Engineer: The binder covers a patch of helices and loops on methylated-DNA--protein-cysteine methyltransferase from Bacteroidota.

The target sequence is: MEESQTMPTRKKTSQRKSKEHNFFEDVYEVVKLIPKGRVTSYGAIARYLGTKMSARMVGWAMNAAHTQKIAAHRVVNSQGLLTGKHHFKTPTAMQRALEKDGVKVIKDKVVDFQDRLWDPSQELI

The starting minibinder is: MTKEERELAELREEMKGINKILAALVNYIRDNGESDELIAKVEETFAISNRIFSRIVEVEDIIEAQRRAAQ

Backbone model:
């Protein structure tokens, strides 16, 4: 089964911008900028990155983030819920990381979420 | 380098390959729109990723236990 794949030639990538600016990497660059003690939402990241992005697509990037050295625990849903906690090593790892940041969590929800919200569209001007 | 450290490096390389596949699928969805079939393909690929991640965590725990035993 293994001859070189029947895929189209791959040579054109050398003339275009590097693939290092793929959409996952764009998400991770934003996540790296979230300050300790703040959180953001999947939708806020999506709005910052553009109209072709959705909260679902940001969620997929965050699902893959376990291979990255980034503060993935700082990304929550639009209600402040820790819906991404299942992608961490243990059921409580996301909450513990947020609490080390000084962010209180009760019943999987960030306490005072609106005060904690860091919106990259407003903060990264 | 121990056998476990070598396995971990291989698992991390496998994970990089899976992440490239995921990025390509999602870029395609961004440019062409979602469909049930494309979403299912993404989720299937994440199922593979999750199995690899689970093994990575397990191997990391083994390496940590070996390190503690050597001290």
């Amino acid at each position: 089964m293994e001859e070189s794949q029947t895929m189209p030639t791959r040579k054109k990538t050398s003339q275009r911008k590097s693939k290092e600016h793929n959409f996952f990497e764009d998400v991770y660059e934003v996540v790296k900028l979230i300050p300790k003690g703040r959180v953001t939402s999947y939708g806020a990241i999506a709005r910052y990155l553009g109209t072709k992005m959705s909260a679902r697509m940001v969620g997929w990037a965050m699902n893959a983030a376990h291979t990255q050295k980034i503060a993935a625990h700082r990304v929550v849903n639009s209600q402040g819920l820790l819906t991404g906690k299942h992608h961490f090593k243990t059921p409580t790892a996301m909450q513990r990381a947020l609490e080390k940041d000084g962010v209180k969590v009760i019943k999987d929800k960030v306490v005072d979420f609106q005060d904690r919200l860091w919106d990259p569209s407003q903060e990264l001007i | 380098m121990t056998k476990e450290e070598r396995e971990l490096a291989e698992l991390r390389e496998e994970m990089k390959g899976i992440n490239k596949i995921l990025a390509a699928l999602v870029n395609y969805i961004r440019d062409n729109g979602e469909s049930d079939e494309l979403i299912a393909k993404v989720e299937e690929t994440f199922a593979i990723s999750n199995r690899i991640f689970s093994r990575i965590v397990e191997v990391e725990d083994i390496i940590e236990a070996q390190r503690r035993a050597a001290q």

What does that surface offer?

Analyst: The target's helices present hydrophobic Phe23, Phe24, Met57, Trp60 and Ala64, along with Arg56 and Asn63. Its loops add His66, Thr67 and Lys89, among others. All structures and binding changes here are computed predictions, not laboratory measurements.

Engineer: Consider the binder edits p.Val26Tyr and p.Phe53Tyr together. Do they raise, lower or preserve binding?

Analyst: They lower predicted binding. In helix 1, Val26 sits against the target's Phe23, Phe24, Met57 and Trp60, while Phe53 in helix 2 meets target His66. Tyrosine may crowd the valine's site, but the variant has no reliable pose, and either edit could be responsible.

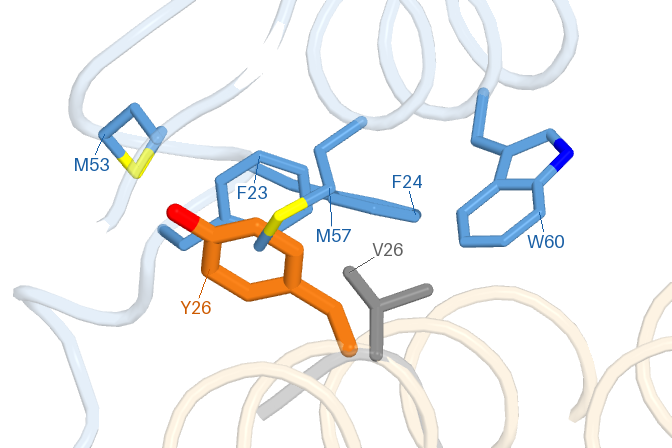
The p.Val26Tyr edit is overlaid on the parent's pose near target Phe24, Met57 and Trp60, with the old side chain gray, the new one orange and target residues blue. Dashes in these pictures mark polar contacts in a single prediction; the text follows the consensus of the predictions, so the two can differ.

Engineer: Predict the consequence of p.Leu22Lys, p.Ala23Arg and p.Val57Phe for target engagement.

Analyst: Probably weaker engagement. Originally, Leu22 rests on target Phe24, Ala23 grazes that ring, and Val57 meets target Lys89. Charged side chains may suit this hydrophobic spot poorly, though the variant cannot be placed with confidence.

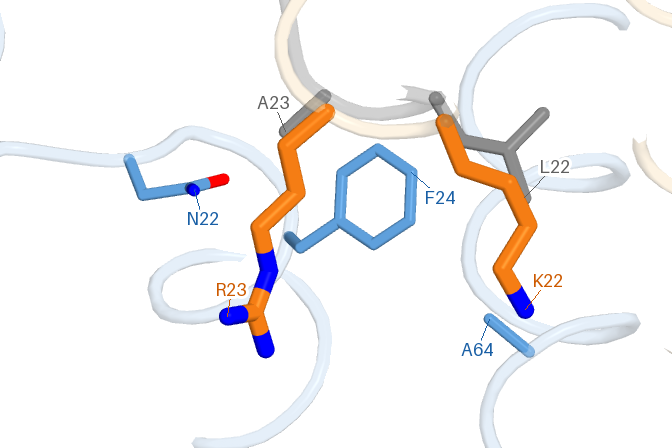
The p.Ala23Arg and p.Leu22Lys edits appear with target Asn22, Phe24 and Ala64.

Engineer: Classify binding after p.Met15Thr as increased, decreased or unchanged.

Analyst: Increased, by prediction, so this becomes the parent sequence. Both side chains only brush target His66 and Thr67 from helix 1, leaving the gain unexplained.

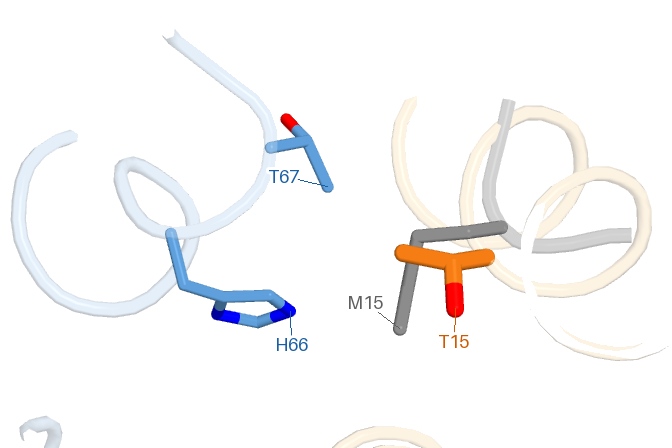
The p.Met15Thr edit appears with target His66 and Thr67.

Engineer: Does p.Phe53Trp improve complementarity?

Analyst: No, modelled binding worsens. The larger ring keeps target His66 and Lys89 but loses Phe88. Binder Phe46 also leaves target Ala64, and binder Val57 leaves Lys89, suggesting that this parent accommodates tryptophan poorly.

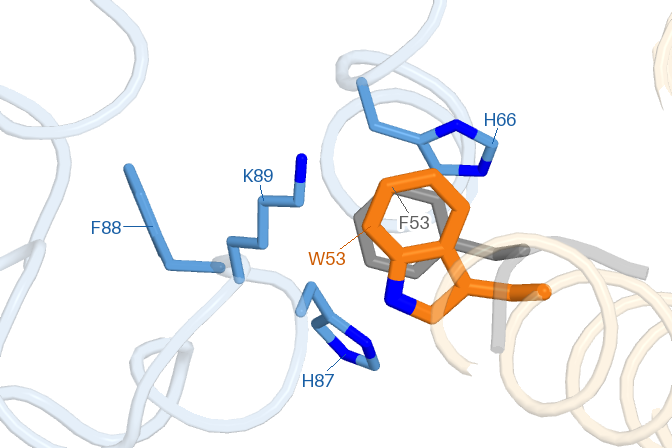
The p.Phe53Trp edit appears with target His66, His87, Phe88 and Lys89.

Engineer: Rate p.Phe46Thr with p.Phe53Val.

Analyst: Harmful, most likely. In helix 2, Phe46 covers target Trp60, Asn63 and Ala64, and Phe53 covers target His66, Phe88 and Lys89. Shrinking both may remove too much packing, but no dependable pose emerges.

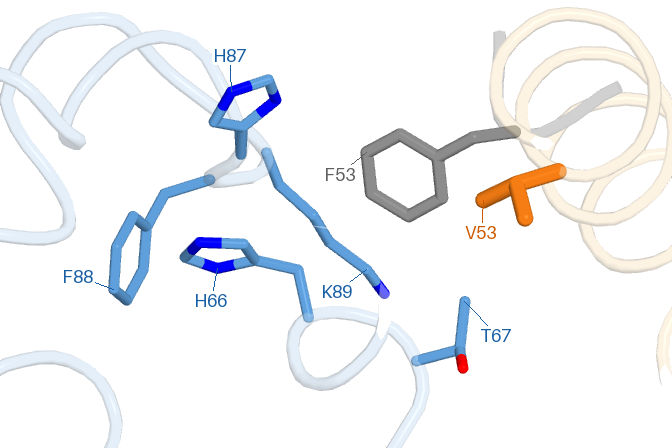
The p.Phe53Val edit appears with target His66, Phe88 and Lys89.

Engineer: Consider p.Ala23Phe. Does it raise, lower or preserve binding?

Analyst: It is predicted to lower it. Ala23 now fits against target Asn22 and Phe24, whereas phenylalanine keeps only Phe24. Hydrogen bonds from binder Asn19 to target Thr67 and binder Asn27 to the target's Phe23 backbone also disappear, perhaps because the bulk displaces helix 1.

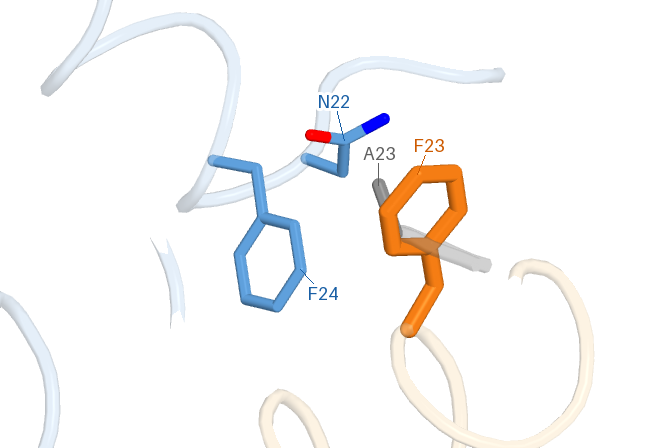
The p.Ala23Phe edit appears with target Asn22 and Phe24.

Engineer: Predict what p.Asn19Ile does to engagement.

Analyst: Probably much weaker engagement. Isoleucine cannot make asparagine's hydrogen bond to target Thr67. That loss is a plausible cause, although the variant's placement is uncertain.

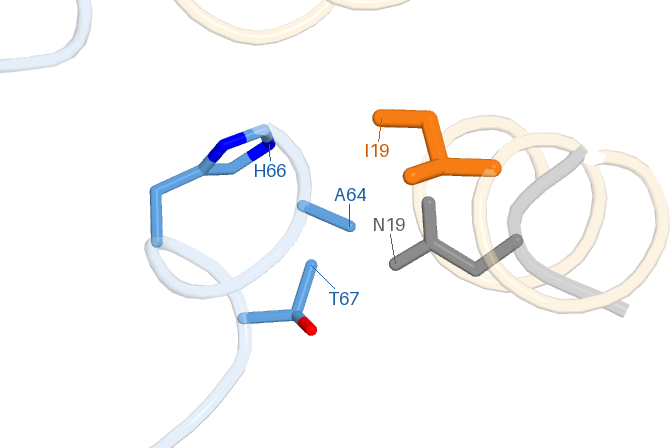
The p.Asn19Ile edit is overlaid on the parent's pose near target Ala64, His66 and Thr67.

Engineer: Classify the effect of p.Phe46Ala with p.Phe53Trp.

Analyst: Greatly increased predicted binding, and both edits enter the parent sequence. Ala46 gives up the ring's packing and only skims target Asn63. Trp53 loses target Phe88, keeps His66 and Lys89, and hydrogen-bonds to the His87 backbone. Binder Asn50 gains a hydrogen bond to Asn63, while binder Asn19 trades its Thr67 bond for packing on target Ala64. Since tryptophan alone fares worse, I infer that alanine makes room for helix 2 to settle differently.

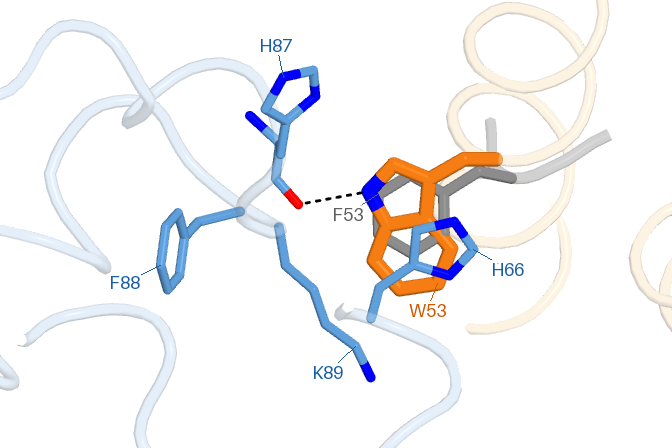
The p.Phe53Trp edit appears with target His66, His87, Phe88 and Lys89.

Engineer: Do p.Lys3Pro, p.Leu22Phe and p.Ile39Val improve complementarity?

Analyst: No, predicted binding worsens. Phe22 reaches beyond target Phe24 to Trp60, Asn63 and Ala64, but binder Asn19 loses Ala64. In helix 2, the shorter Val39 keeps target Trp60 and drops Arg56. Binder position 3 makes no lasting contact either way.

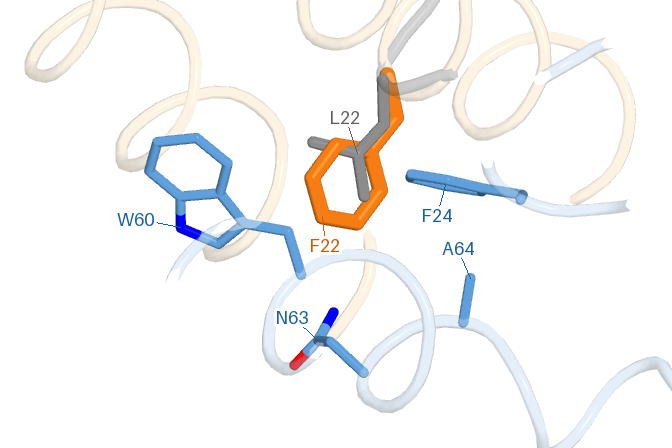
The p.Leu22Phe edit appears with target Phe24, Trp60, Asn63 and Ala64.

Engineer: Rate just p.Leu22Phe and p.Ile39Val.

Analyst: Harmful, most likely, so the decline does not require proline. The same contacts change, and an added salt bridge from binder Glu34 to target Arg56 apparently fails to compensate.

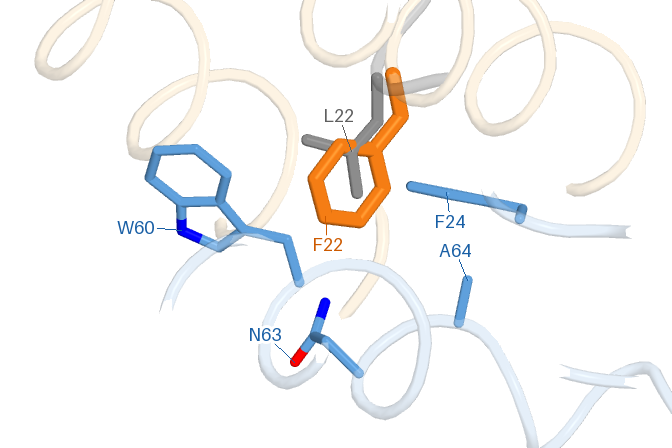
Target Phe24, Trp60, Asn63 and Ala64 are drawn around p.Leu22Phe.

Engineer: Consider p.Leu22Phe alone. Does binding rise, fall or hold?

Analyst: It falls in the prediction. The broader ring packing and the Glu34 salt bridge recur, and binder Asn19 again loses target Ala64. Those contacts do not clearly explain the decline.

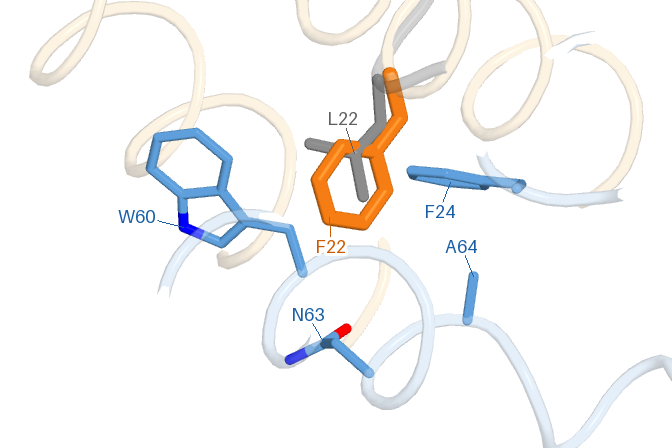
The p.Leu22Phe edit is shown beside target Phe24, Trp60, Asn63 and Ala64.

Engineer: Predict the consequence of p.Thr15Tyr, p.Leu22Phe and p.Ile39Val.

Analyst: Probably about the same engagement, so the parent sequence stays. Tyr15 lies against target Thr67, which threonine only grazes, and Phe22 adds target Trp60 and Ala64. However, binder Val39 loses Arg56, binder Asn19 loses Ala64, and binder Trp53 loses His87 and Lys89. Set against the variant with only the other two edits, Tyr15 appears to offset their cost.

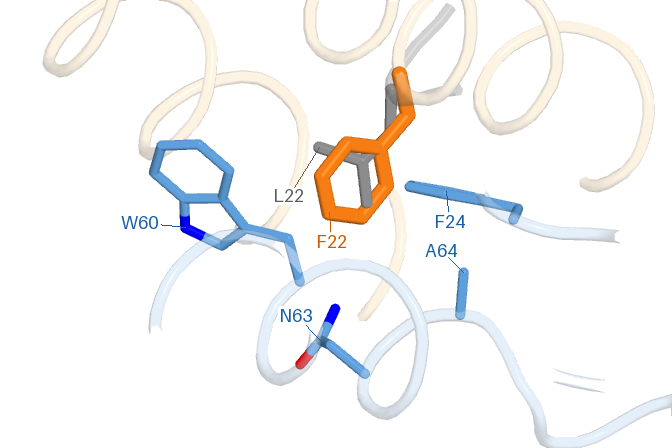
The p.Leu22Phe edit appears with target Phe24, Trp60, Asn63 and Ala64.

Engineer: Classify the effect of p.Thr15Tyr, p.Leu22Phe and p.Tyr28Glu.

Analyst: Increased computed binding, and all three join the parent sequence. Tyr15 covers target His66 and Thr67, and Phe22 spans target Phe24, Trp60, Asn63 and Ala64, although binder Asn19 and Trp53 suffer the same losses. Binder position 28 has no stable contact before or after. The advantage over the previous variant could come from Glu28, from keeping Ile39, or both.

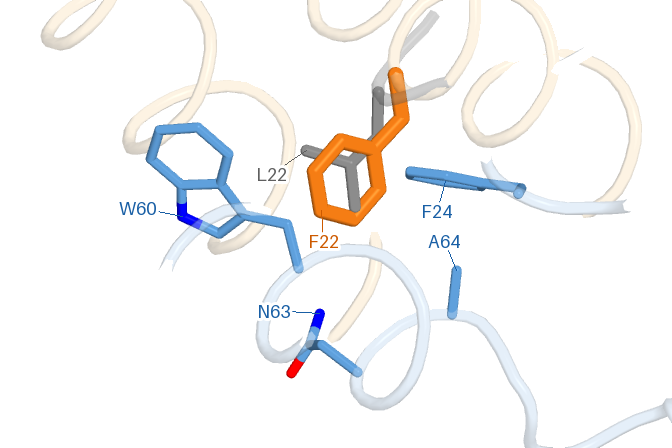
Target Phe24, Trp60, Asn63 and Ala64 are drawn around p.Leu22Phe.

Engineer: Does p.Ala46Tyr improve complementarity?

Analyst: No, modelled binding worsens sharply. Tyrosine presses on target Trp60 and Asn63, where alanine hardly reaches, while binder Phe22 loses Asn63. The two binder rings may compete for space.

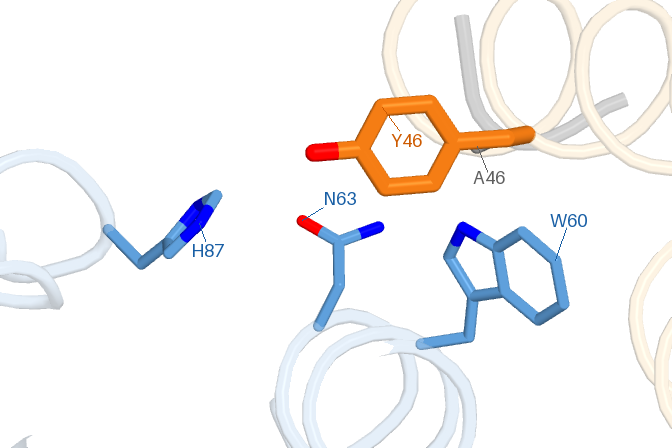
The p.Ala46Tyr edit appears with target Trp60, Asn63 and His87.

Engineer: Rate p.Tyr15Ile, p.Phe22His and p.Arg30Asn together.

Analyst: Very harmful, most likely. Ile15 retains target His66 and Thr67. The more polar His22 hydrogen-bonds to the target's Trp60 backbone but loses Asn63 and Ala64. The shorter Asn30 keeps target Met53 and adds Met57, yet lacks arginine's hydrogen bond to the target's His21 backbone. No single edit can be blamed.

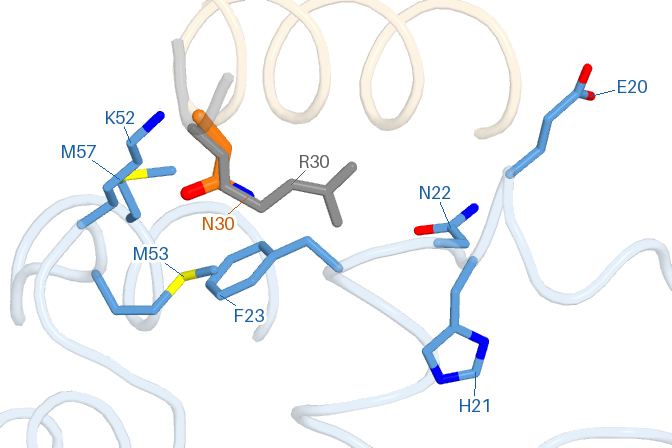
The p.Arg30Asn edit appears with target His21, Met53 and Met57.

Engineer: Consider p.Ile39Met. Does it raise, lower or preserve binding?

Analyst: It lowers predicted binding greatly. In this parent, Ile39 only brushes target Arg56 and Trp60. Methionine leans on Trp60, and binder Phe22 loses target Asn63. The longer chain may disturb packing, though these changes hardly explain so large a drop.

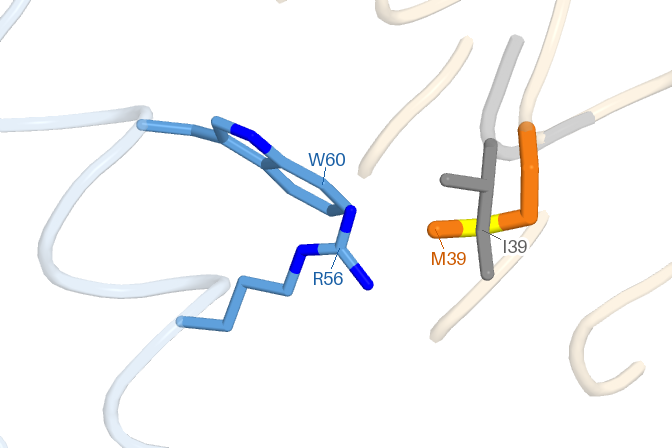
The p.Ile39Met edit appears with target Arg56 and Trp60.

Engineer: Predict the consequence of p.Phe22Ser with p.Trp53Thr.

Analyst: Probably weaker engagement. Ser22 retains only target Phe24, while Thr53 still meets target His66. Binder Tyr15 gains hydrogen bonds to the target backbone at Ala64 and His66, and binder Asn19 regains Ala64, but these seem not to replace the lost aromatic surface.

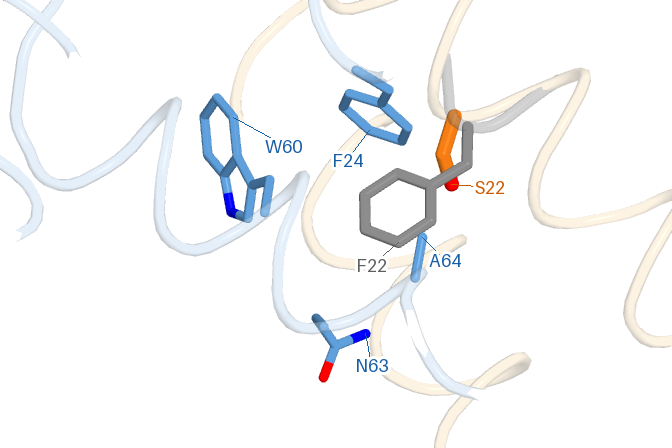
The p.Phe22Ser edit appears with target Phe24, Trp60, Asn63 and Ala64.

Engineer: Which design is best overall?

Analyst: The one carrying p.Met15Tyr, p.Leu22Phe, p.Tyr28Glu, p.Phe46Ala and p.Phe53Trp. It is predicted to bind far better than the start, with a confidently modelled interface.

Its sequence is: MTKEERELAELREEYKGINKIFAALVNEIRDNGESDELIAKVEETAAISNRIWSRIVEVEDIIEAQRRAAQ

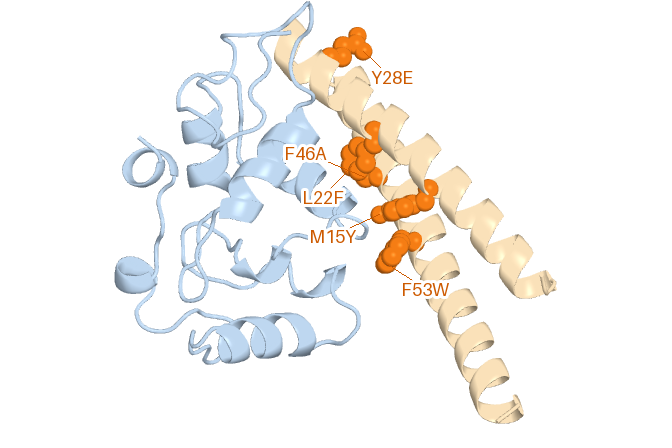
The final complex shows the target in pale blue and the binder in pale orange, with side chains that differ from the start as orange spheres.

Engineer: What does this target want from a binder?

Analyst: The predictions favor hydrophobic cover for the target's Phe24 and Trp60 patch, supplied by binder Phe22, Val26, Ile29 and Val42. They also favor aromatic binder residues Tyr15 and Trp53 against target His66. Polar links complete the interface: binder Asn27 and Arg30 hydrogen-bond to the target backbone, and binder Glu43, Asn50 and Asp61 pair with target Trp60, Asn63 and Lys89, respectively.

On the binder, the predictions prefer alanine at 23 and 46 and isoleucine at 39. They argue against isoleucine at 19, and against shrinking 53 together with 22 or 46. Context matters as well: Trp53 is favored only alongside Ala46, and Phe22 only alongside Tyr15 and Glu28, so a larger ring should be judged with the rest of the sequence in mind.